# Side-chain edits in a minibinder against dihydrofolate reductase

The target was dihydrofolate reductase from Bacteria candidate phyla.

Target sequence: MEKPIISLVVAMSKQTRAIGKDNDLLWKIPRDLKHFKDVTLGHPMIMGRATFDSIGRVLPNRTSIVITRNKEWRHEGVLVCHSLEEALEKAKELDTEEITIIGGGEIFTLALPYVTRIYLTLVDENIDGDVYFPAYDAQLFTETQRTEFEHDGVDVAIITLDKVTSCELPSNE

Starting binder sequence: EEFRRFLSRLLFAFAEYTDADNEEELRRDFEEFLREVGPELGFSEREEELIFALFFDGREKEEFREAFERLLRR

In silico complex, binder last:
């Protein structure tokens, strides 16, 4: 039985692991945002309210699933959920291939136990934020793709990390 | 604050516009994108040039900030 890939999309400081500040992105790198579009296009996107507000619109050709504790919050074009588990169930009804997790930090923390792929952008800039990417067990993932480039004098790496298959990890379910 | 959010939202919109996979095509597409959306956003040609430089040349940020603050007052 094939499960969908549950992927996570994040850009962070290589030095600090900061991912955001003041409810906004730390970097506005066009090539990274194009990568974000490429990996999410055609798949559900699970996000928190703050991330939705940062995007500022319902992005086309992808289903926006927003997790919030506010039971009265709604937005045209958005599927509203109240827990990560509910959001994952809804996403699996929509897509059998891949479900994307796009943040922010609290959502990443909740999602990491379920994640099987990480689309990781490392920005070689020593900058602090107020939201940081949570620790994860790197031994569970292997790098399967890497693209490196320079933007505005800063080195950037876009990396795909795939979870090691069940043949390489004990499965105890 | 609103300035940084505006820039993020603009960049998300640009990502939907372009199919480019390299810096040079992204720069060209961003110029075209700004020409299409700039009038709807109320930007002059000078302001479009400043926005472009902000994302791709890393200069002119102070000039763009002042122009953007004026737009917010409209």
């Amino acid at each position: 039985m094939e499960k969908p890939i549950i992927s996570l999309v994040v850009a962070m400081s290589k030095q600090t692991r900061a991912i955001g500040k003041d409810n906004d992105l730390l970097w506005k790198i066009p090539r990274d945002l194009k990568h974000f579009k490429d990996v999410t296009l055609g798949h559900p996107m699970i996000m928190g309210r703050a991330t939705f507000d940062s995007i500022g619109r319902v992005l086309p050709n992808r289903t926006s699933i927003v997790i919030t504790r506010n039971k009265e919050w709604r937005h045209e074009g958005v599927l509203v959920c109240h827990s990560l588990e509910e959001a994952l169930e809804k996403a699996k009804e929509l897509d059998t291939e891949e479900i994307t997790i796009i943040g922010g930090g609290e959502i990443f923390t909740l999602a990491l136990p379920y994640v099987t792929r990480i689309y990781l952008t490392l920005v070689d800039e020593n900058i602090d934020g107020d939201v940081y990417f949570p620790a994860y067990d790197a031994q569970l993932f292997t790098e399967t793709q890497r693209t490196e480039f320079e933007h505005d004098g800063v080195d950037v790496a876009i990396i795909t990390l795939d979870k090691v298959t069940s043949c390489e990890l004990p499965s105890n379910e | 604050e609103e300035f940084r959010r505006f820039l993020s939202r603009l960049l998300f919109a640009f990502a939907e516009y372009t199919d480019a996979d390299n810096e040079e095509e992204l720069r060209r597409d961003f110029e075209e994108f700004l020409r299409e959306v700039g009038p709807e956003l109320g930007f002059s040609e000078r302001e479009e040039e400043l926005i472009f430089a902000l994302f791709f040349d890393g200069r002119e940020k102070e000039e763009f900030r002042e122009a953007f603050e004026r737009l917010l007052r409209r």

All structures and binding effects described here were predicted by computation, and none should be taken as an experimental result.

## 1. R9H+E16D

In the binder's first helix, R9 hydrogen-bonded to the backbone of target D53 and lay against G56. Binder E16 formed a salt bridge with target R62, a backbone hydrogen bond with K37, and packing contacts with K37, L59 and P60. R9H+E16D was predicted to weaken binding, and the starting design remained the baseline. No reliable complex emerged. Both replacements were shorter and may have fallen short of their partners.

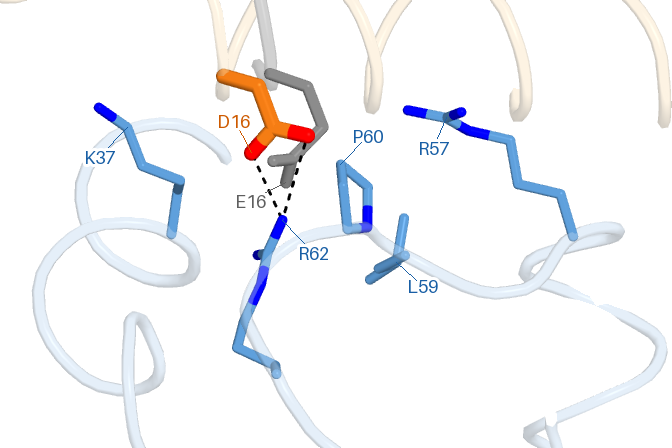
Binder edit E16D near target K37, L59, P60 and R62, with the old side chain gray, the new one orange and target residues blue. In every panel, a dashed line is a polar contact in that particular model; a bond that most other predictions lack is treated as absent in the text.

## 2. D21P+E23D

Binder loop residue D21 paired with target K34 but also sat near the like-charged D38, while binder E23, in the second helix, grazed target H151. The calculation disfavored D21P+E23D, which was dropped. Its placement on the target was uncertain, but proline could not have kept the salt bridge and may have constrained the loop.

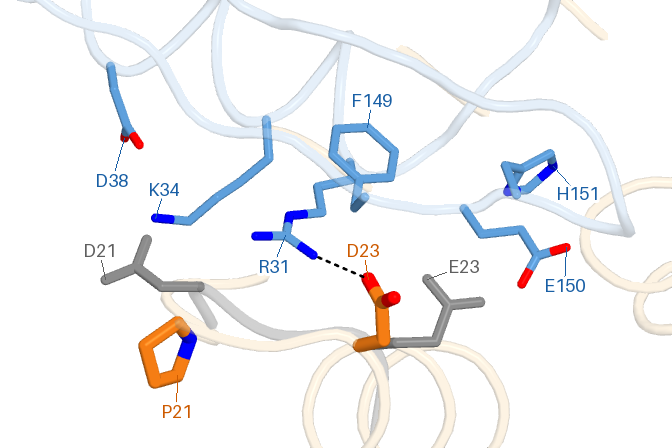
Binder edits D21P and E23D beside target R31, K34, D38 and H151.

## 3. S8K+A15E+T18Q

Binder S8 hydrogen-bonded to target D24 and K28. Binder A15 and T18 rested against target L33 and K34, respectively, and each made a backbone hydrogen bond with K37. S8K+A15E+T18Q was a much poorer predicted binder and was discarded. It had no well-defined binding mode. Larger side chains may have crowded these close contacts, with lysine also bringing positive charge near target K28.

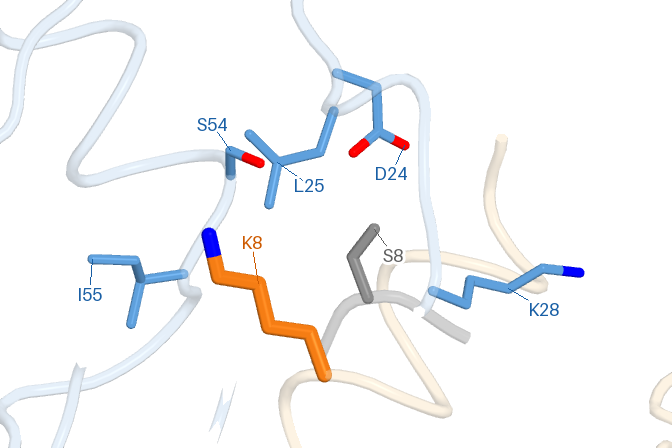
Binder edit S8K with target D24, L25 and K28.

## 4. R5K+G58N

Binder R5, in the first helix, and G58, in a loop, made only marginal contact with target D24 and D152, respectively. R5K+G58N was predicted to impair binding, so the baseline stood. The model could not place the variant reliably, and the sparse original contacts did not explain the loss.

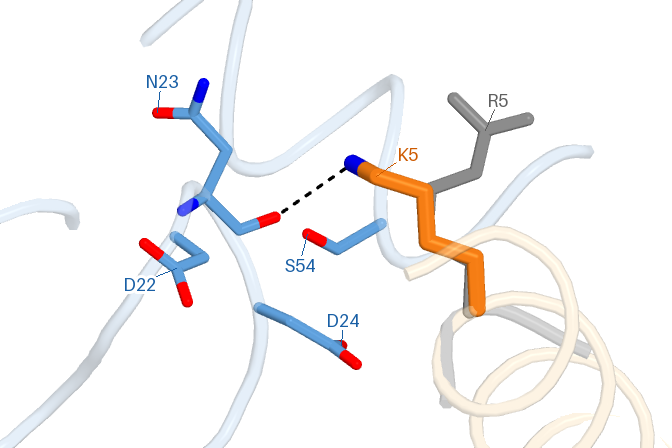
Binder edit R5K near target D22, N23, D24 and S54.

## 5. S8T+F12Y+A13E

Along the binder's first helix, S8 hydrogen-bonded to target D24 and K28, F12 nestled among target L25, L33, F36 and I55, and A13 brushed target R57. S8T+F12Y+A13E was predicted to strengthen binding and became the baseline.

Binder T8 kept both hydrogen bonds and added packing against target L25, plausibly through its extra methyl group. Binder Y12 no longer touched that leucine but retained the other three hydrophobic partners. Binder E13 lay along target R57 and formed a salt bridge with it. The added packing and charge pairing may both have helped, although no edit was tested alone.

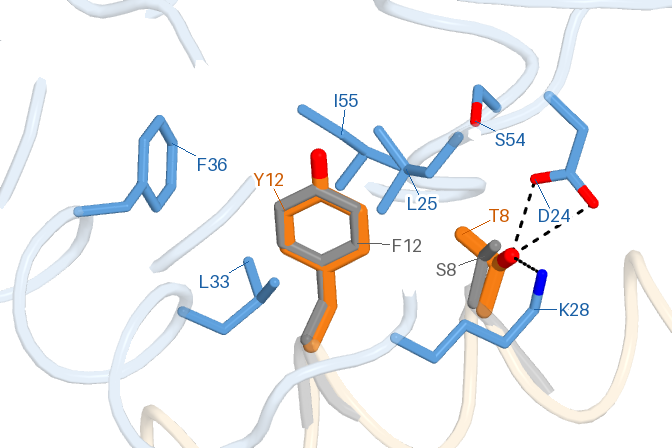
Binder edits F12Y and S8T among target D24, L25, K28, L33, F36 and I55.

## 6. R4E+L54F

In the new baseline, binder R4 formed a salt bridge with target D22, and binder L54, in the third helix, had no persistent target contact. R4E+L54F was favored by the calculation and carried forward.

Binder E4 now paired with target K28, although it lay near the like-charged D24, and binder T8 lost its hydrogen bond to that lysine. Binder F54 showed no persistent contact at this stage. The new charge pair may have outweighed these costs, but an indirect contribution from the phenylalanine could not be excluded.

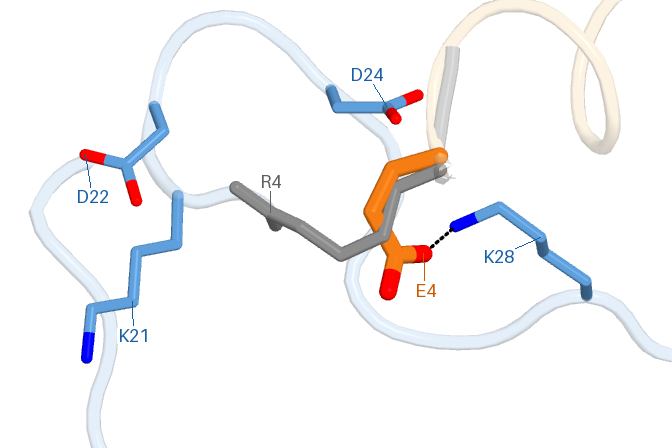
Binder edit R4E with target D22, D24 and K28.

## 7. T8F+Y12I+F56N

Binder T8 engaged target D24 and L25, Y12 occupied the hydrophobic patch of target L33, F36 and I55, and F56, in the third helix, rested on target P30. T8F+Y12I+F56N was predicted to be severely damaging and was not kept.

Binder F8 touched target L25, S54 and I55 but could not hydrogen-bond to D24. Binder I12 contacted target F36 and L59 while losing L33 and I55, and binder N56 left the target. Packing of binder R9, L11 and E16 against target G56, I29 and P60, respectively, also disappeared, suggesting that the altered shapes had unsettled the whole helix.

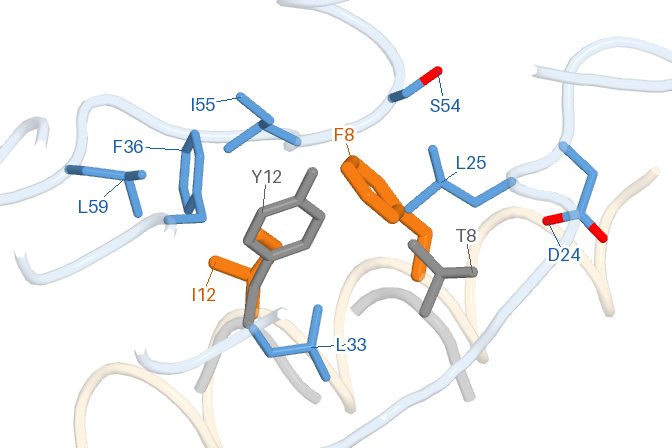
Binder edits T8F and Y12I among target D24, L25, L33, F36, I55 and L59.

## 8. T8Y+E16Q+D21W

Binder T8 contacted target D24 and L25, E16 contacted target K37 and P60 and paired with R62, and D21 now only skimmed target R31. The calculation strongly disfavored T8Y+E16Q+D21W, leaving the baseline unchanged. No dependable complex was obtained. Glutamine lacked the charge for the salt bridge, and tyrosine, like lysine and phenylalanine before it, may have been too large for binder position 8.

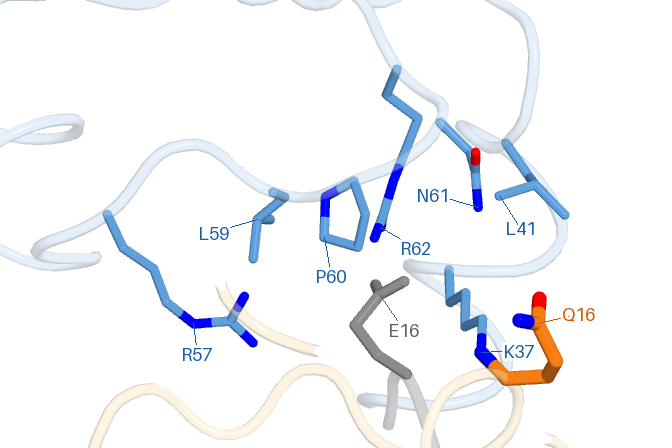
Binder edit E16Q near target K37, P60 and R62.

## 9. E4Y+L11W

Binder E4 paired with target K28 close to D24, and binder L11 fitted against target K28, I29, P30 and L33. E4Y+L11W was predicted to weaken binding greatly and was rejected. Its position on the target was unresolved. Tyrosine removed a charge pair, and tryptophan may have overfilled a site suited to leucine.

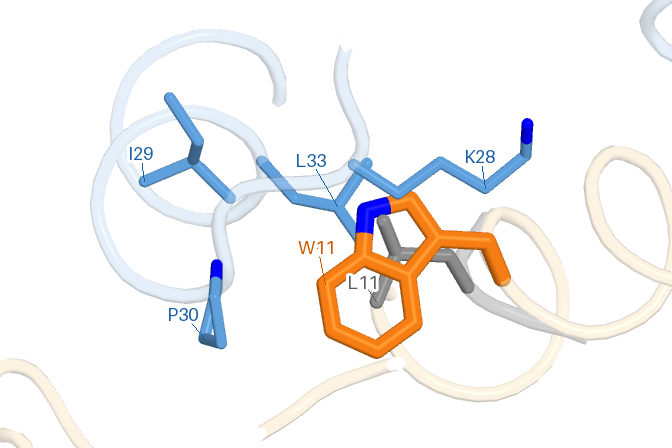
Binder edit L11W against target K28, I29, P30 and L33.

## 10. D19E+F56L

Binder loop residue D19 formed a salt bridge with target K37, while binder F56 covered target P30. D19E+F56L was a far poorer predicted binder and was set aside.

Binder E19 preserved the salt bridge, but L56 scarcely reached target P30, and binder F55 lost its packing against target K28. Aromatic rings stack well on proline, so losing the ring was the likelier cause. This reading agreed with the asparagine variant in trial 7, although neither trial isolated position 56.

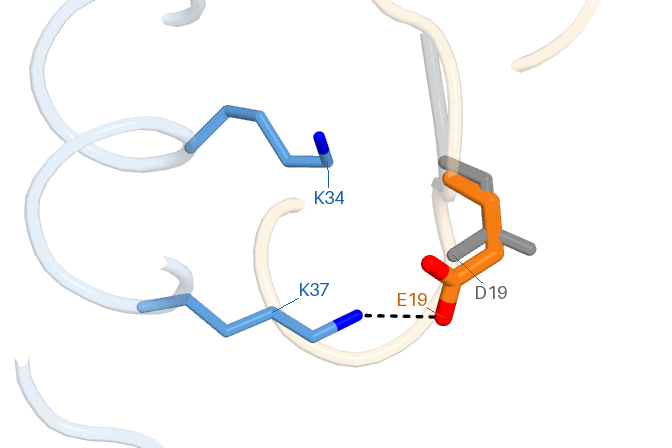
Binder edit D19E beside target K34 and K37.

## 11. F55Y+D57E

Binder F55, in the third helix, lay against target K28 and P30 and made a backbone hydrogen bond with H151. Binder loop residue D57 had no lasting target contact. F55Y+D57E was predicted to improve binding and was adopted as the baseline.

Binder Y55 kept the contacts with target K28 and H151 but not P30, and binder E57 lightly touched target D152. Elsewhere, binder R9 gained packing against target I55, and binder G58 gained a backbone hydrogen bond with target D152. The benefit may therefore have come from a small repositioning of the binder.

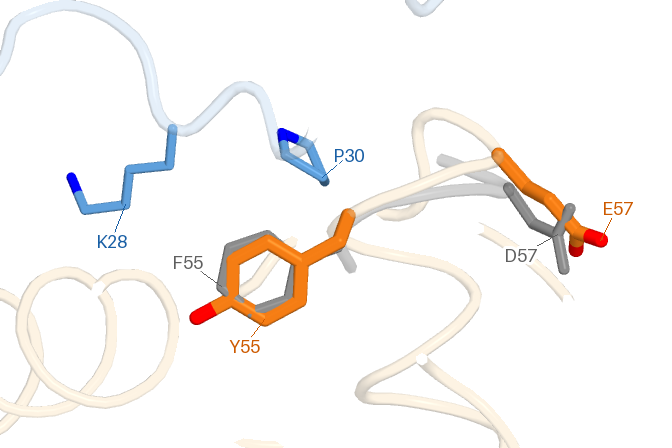
Binder edits F55Y and D57E, with target K28 and P30.

## 12. R9Q+F30M+R59N

Binder R9 hydrogen-bonded to the backbone of target D53 and lay across I55 and G56. Binder F30, in the second helix, and R59, in a loop, made no regular target contact. R9Q+F30M+R59N was predicted to be tolerated, with essentially no change, and the baseline was retained.

Binder Q9 reproduced the arginine's contacts, while M30 and N59 stayed off the interface. Position 9 thus appeared to need a long hydrogen-bond donor more than a positive charge.

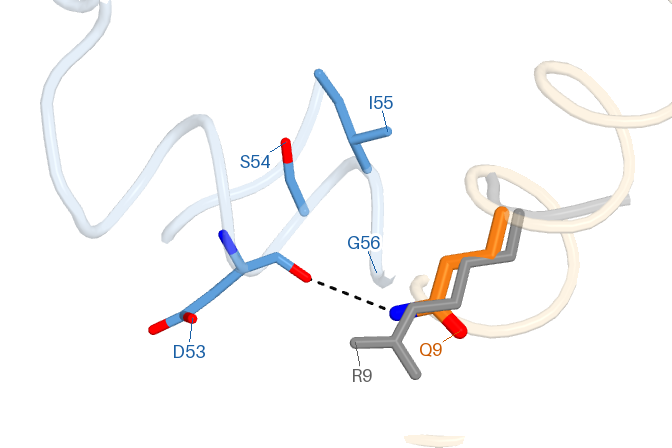
Binder edit R9Q beside target D53, I55 and G56.

## 13. P39A+R59N

Neither binder P39, in the second helix, nor loop residue R59 touched the target consistently. P39A+R59N was predicted to impair binding and was not retained. Both replacements also lay away from the target, so contacts offered no explanation. Because R59N had been part of a tolerated set, an effect of P39A on the binder's shape was plausible but unproven.

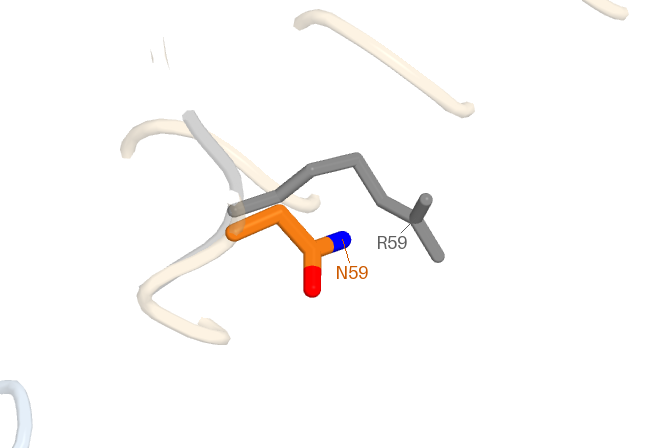
Binder edit R59N, with no target residue near enough to be drawn.

## 14. R5K+L7R

By this stage, binder R5 hydrogen-bonded to the backbone of target D53 and rested on S54, while binder L7 lay against target K28. R5K+L7R was strongly disfavored by the calculation and discarded.

Binder K5 lost both contacts and merely grazed target D24. Binder R7 still touched target K28 but placed a positive charge beside it. Binder F54 and Y55 both lost packing against that lysine, and binder R9 lost target I55. Charge repulsion and the missing arginine hydrogen bond probably both contributed.

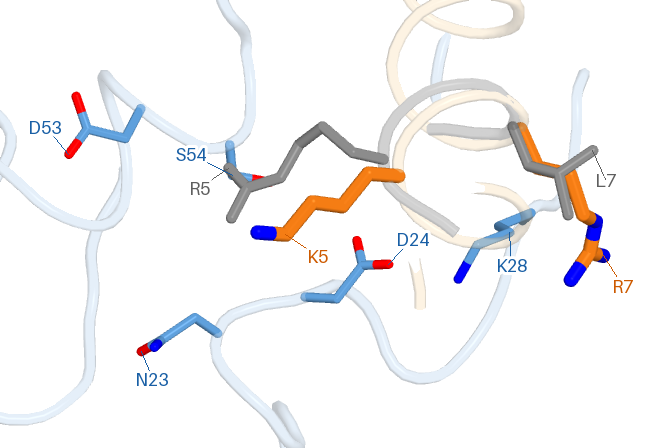
Binder edits R5K and L7R near target D24, K28, D53 and S54.

## 15. R9E+Y12W+E57I

Binder R9 contacted target D53, I55 and G56, Y12 sat against target L33, F36 and I55, and E57 just reached target D152. R9E+Y12W+E57I was predicted to be highly damaging, and the baseline was kept. The model found no convincing arrangement for the complex. Glutamate could not donate the hydrogen bond that arginine and glutamine had supplied, and tryptophan may have been too bulky for the hydrophobic patch.

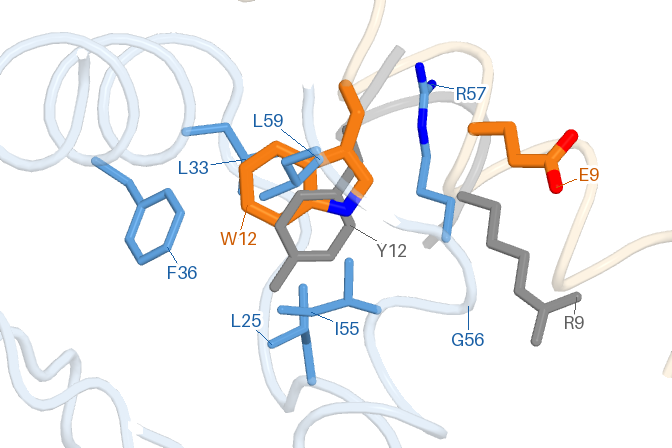
Binder edits Y12W and R9E among target L33, F36, I55 and G56.

## What the predictions favored

The best design came from trial 11 and carried R4E+S8T+F12Y+A13E+L54F+F55Y+D57E. It was a far better predicted binder than the starting design, and its interface was modelled with confidence.

Final binder sequence: EEFERFLTRLLYEFAEYTDADNEEELRRDFEEFLREVGPELGFSEREEELIFAFYFEGREKEEFREAFERLLRR

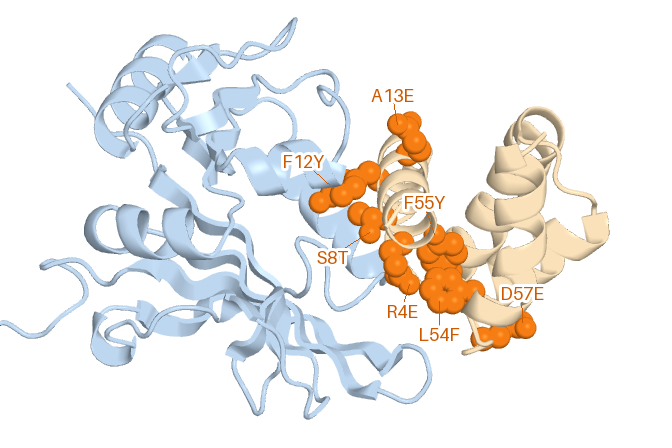
The final complex, with the target pale blue, the binder pale orange and side chains that differ from the start as orange spheres.

Because edits were always combined, preferences at single positions remained inferences. The binder's first helix carried most of the interface. There the predictions favored leucine at 11 against target K28 to P30 and L33, tyrosine or phenylalanine at 12 against target L33, F36 and I55, and small residues at 8 and 15. At position 8, threonine offered both a hydrogen bond and packing.

Around this core, the favored design set acidic binder residues at 4, 13, 16 and 19 against target K28, R57, R62 and K37, respectively. Binder R5 and a long donor at 9, arginine or glutamine, engaged the backbone of target D53. From the third helix, aromatic residues at 54 and 55 covered target K28, and F56 covered target P30.

The predictions argued against bulky side chains at binder positions 8 and 15, tryptophan at 11 or 12, shortening or neutralizing E16, replacing the ring at 56, and placing positive charge beside target K28.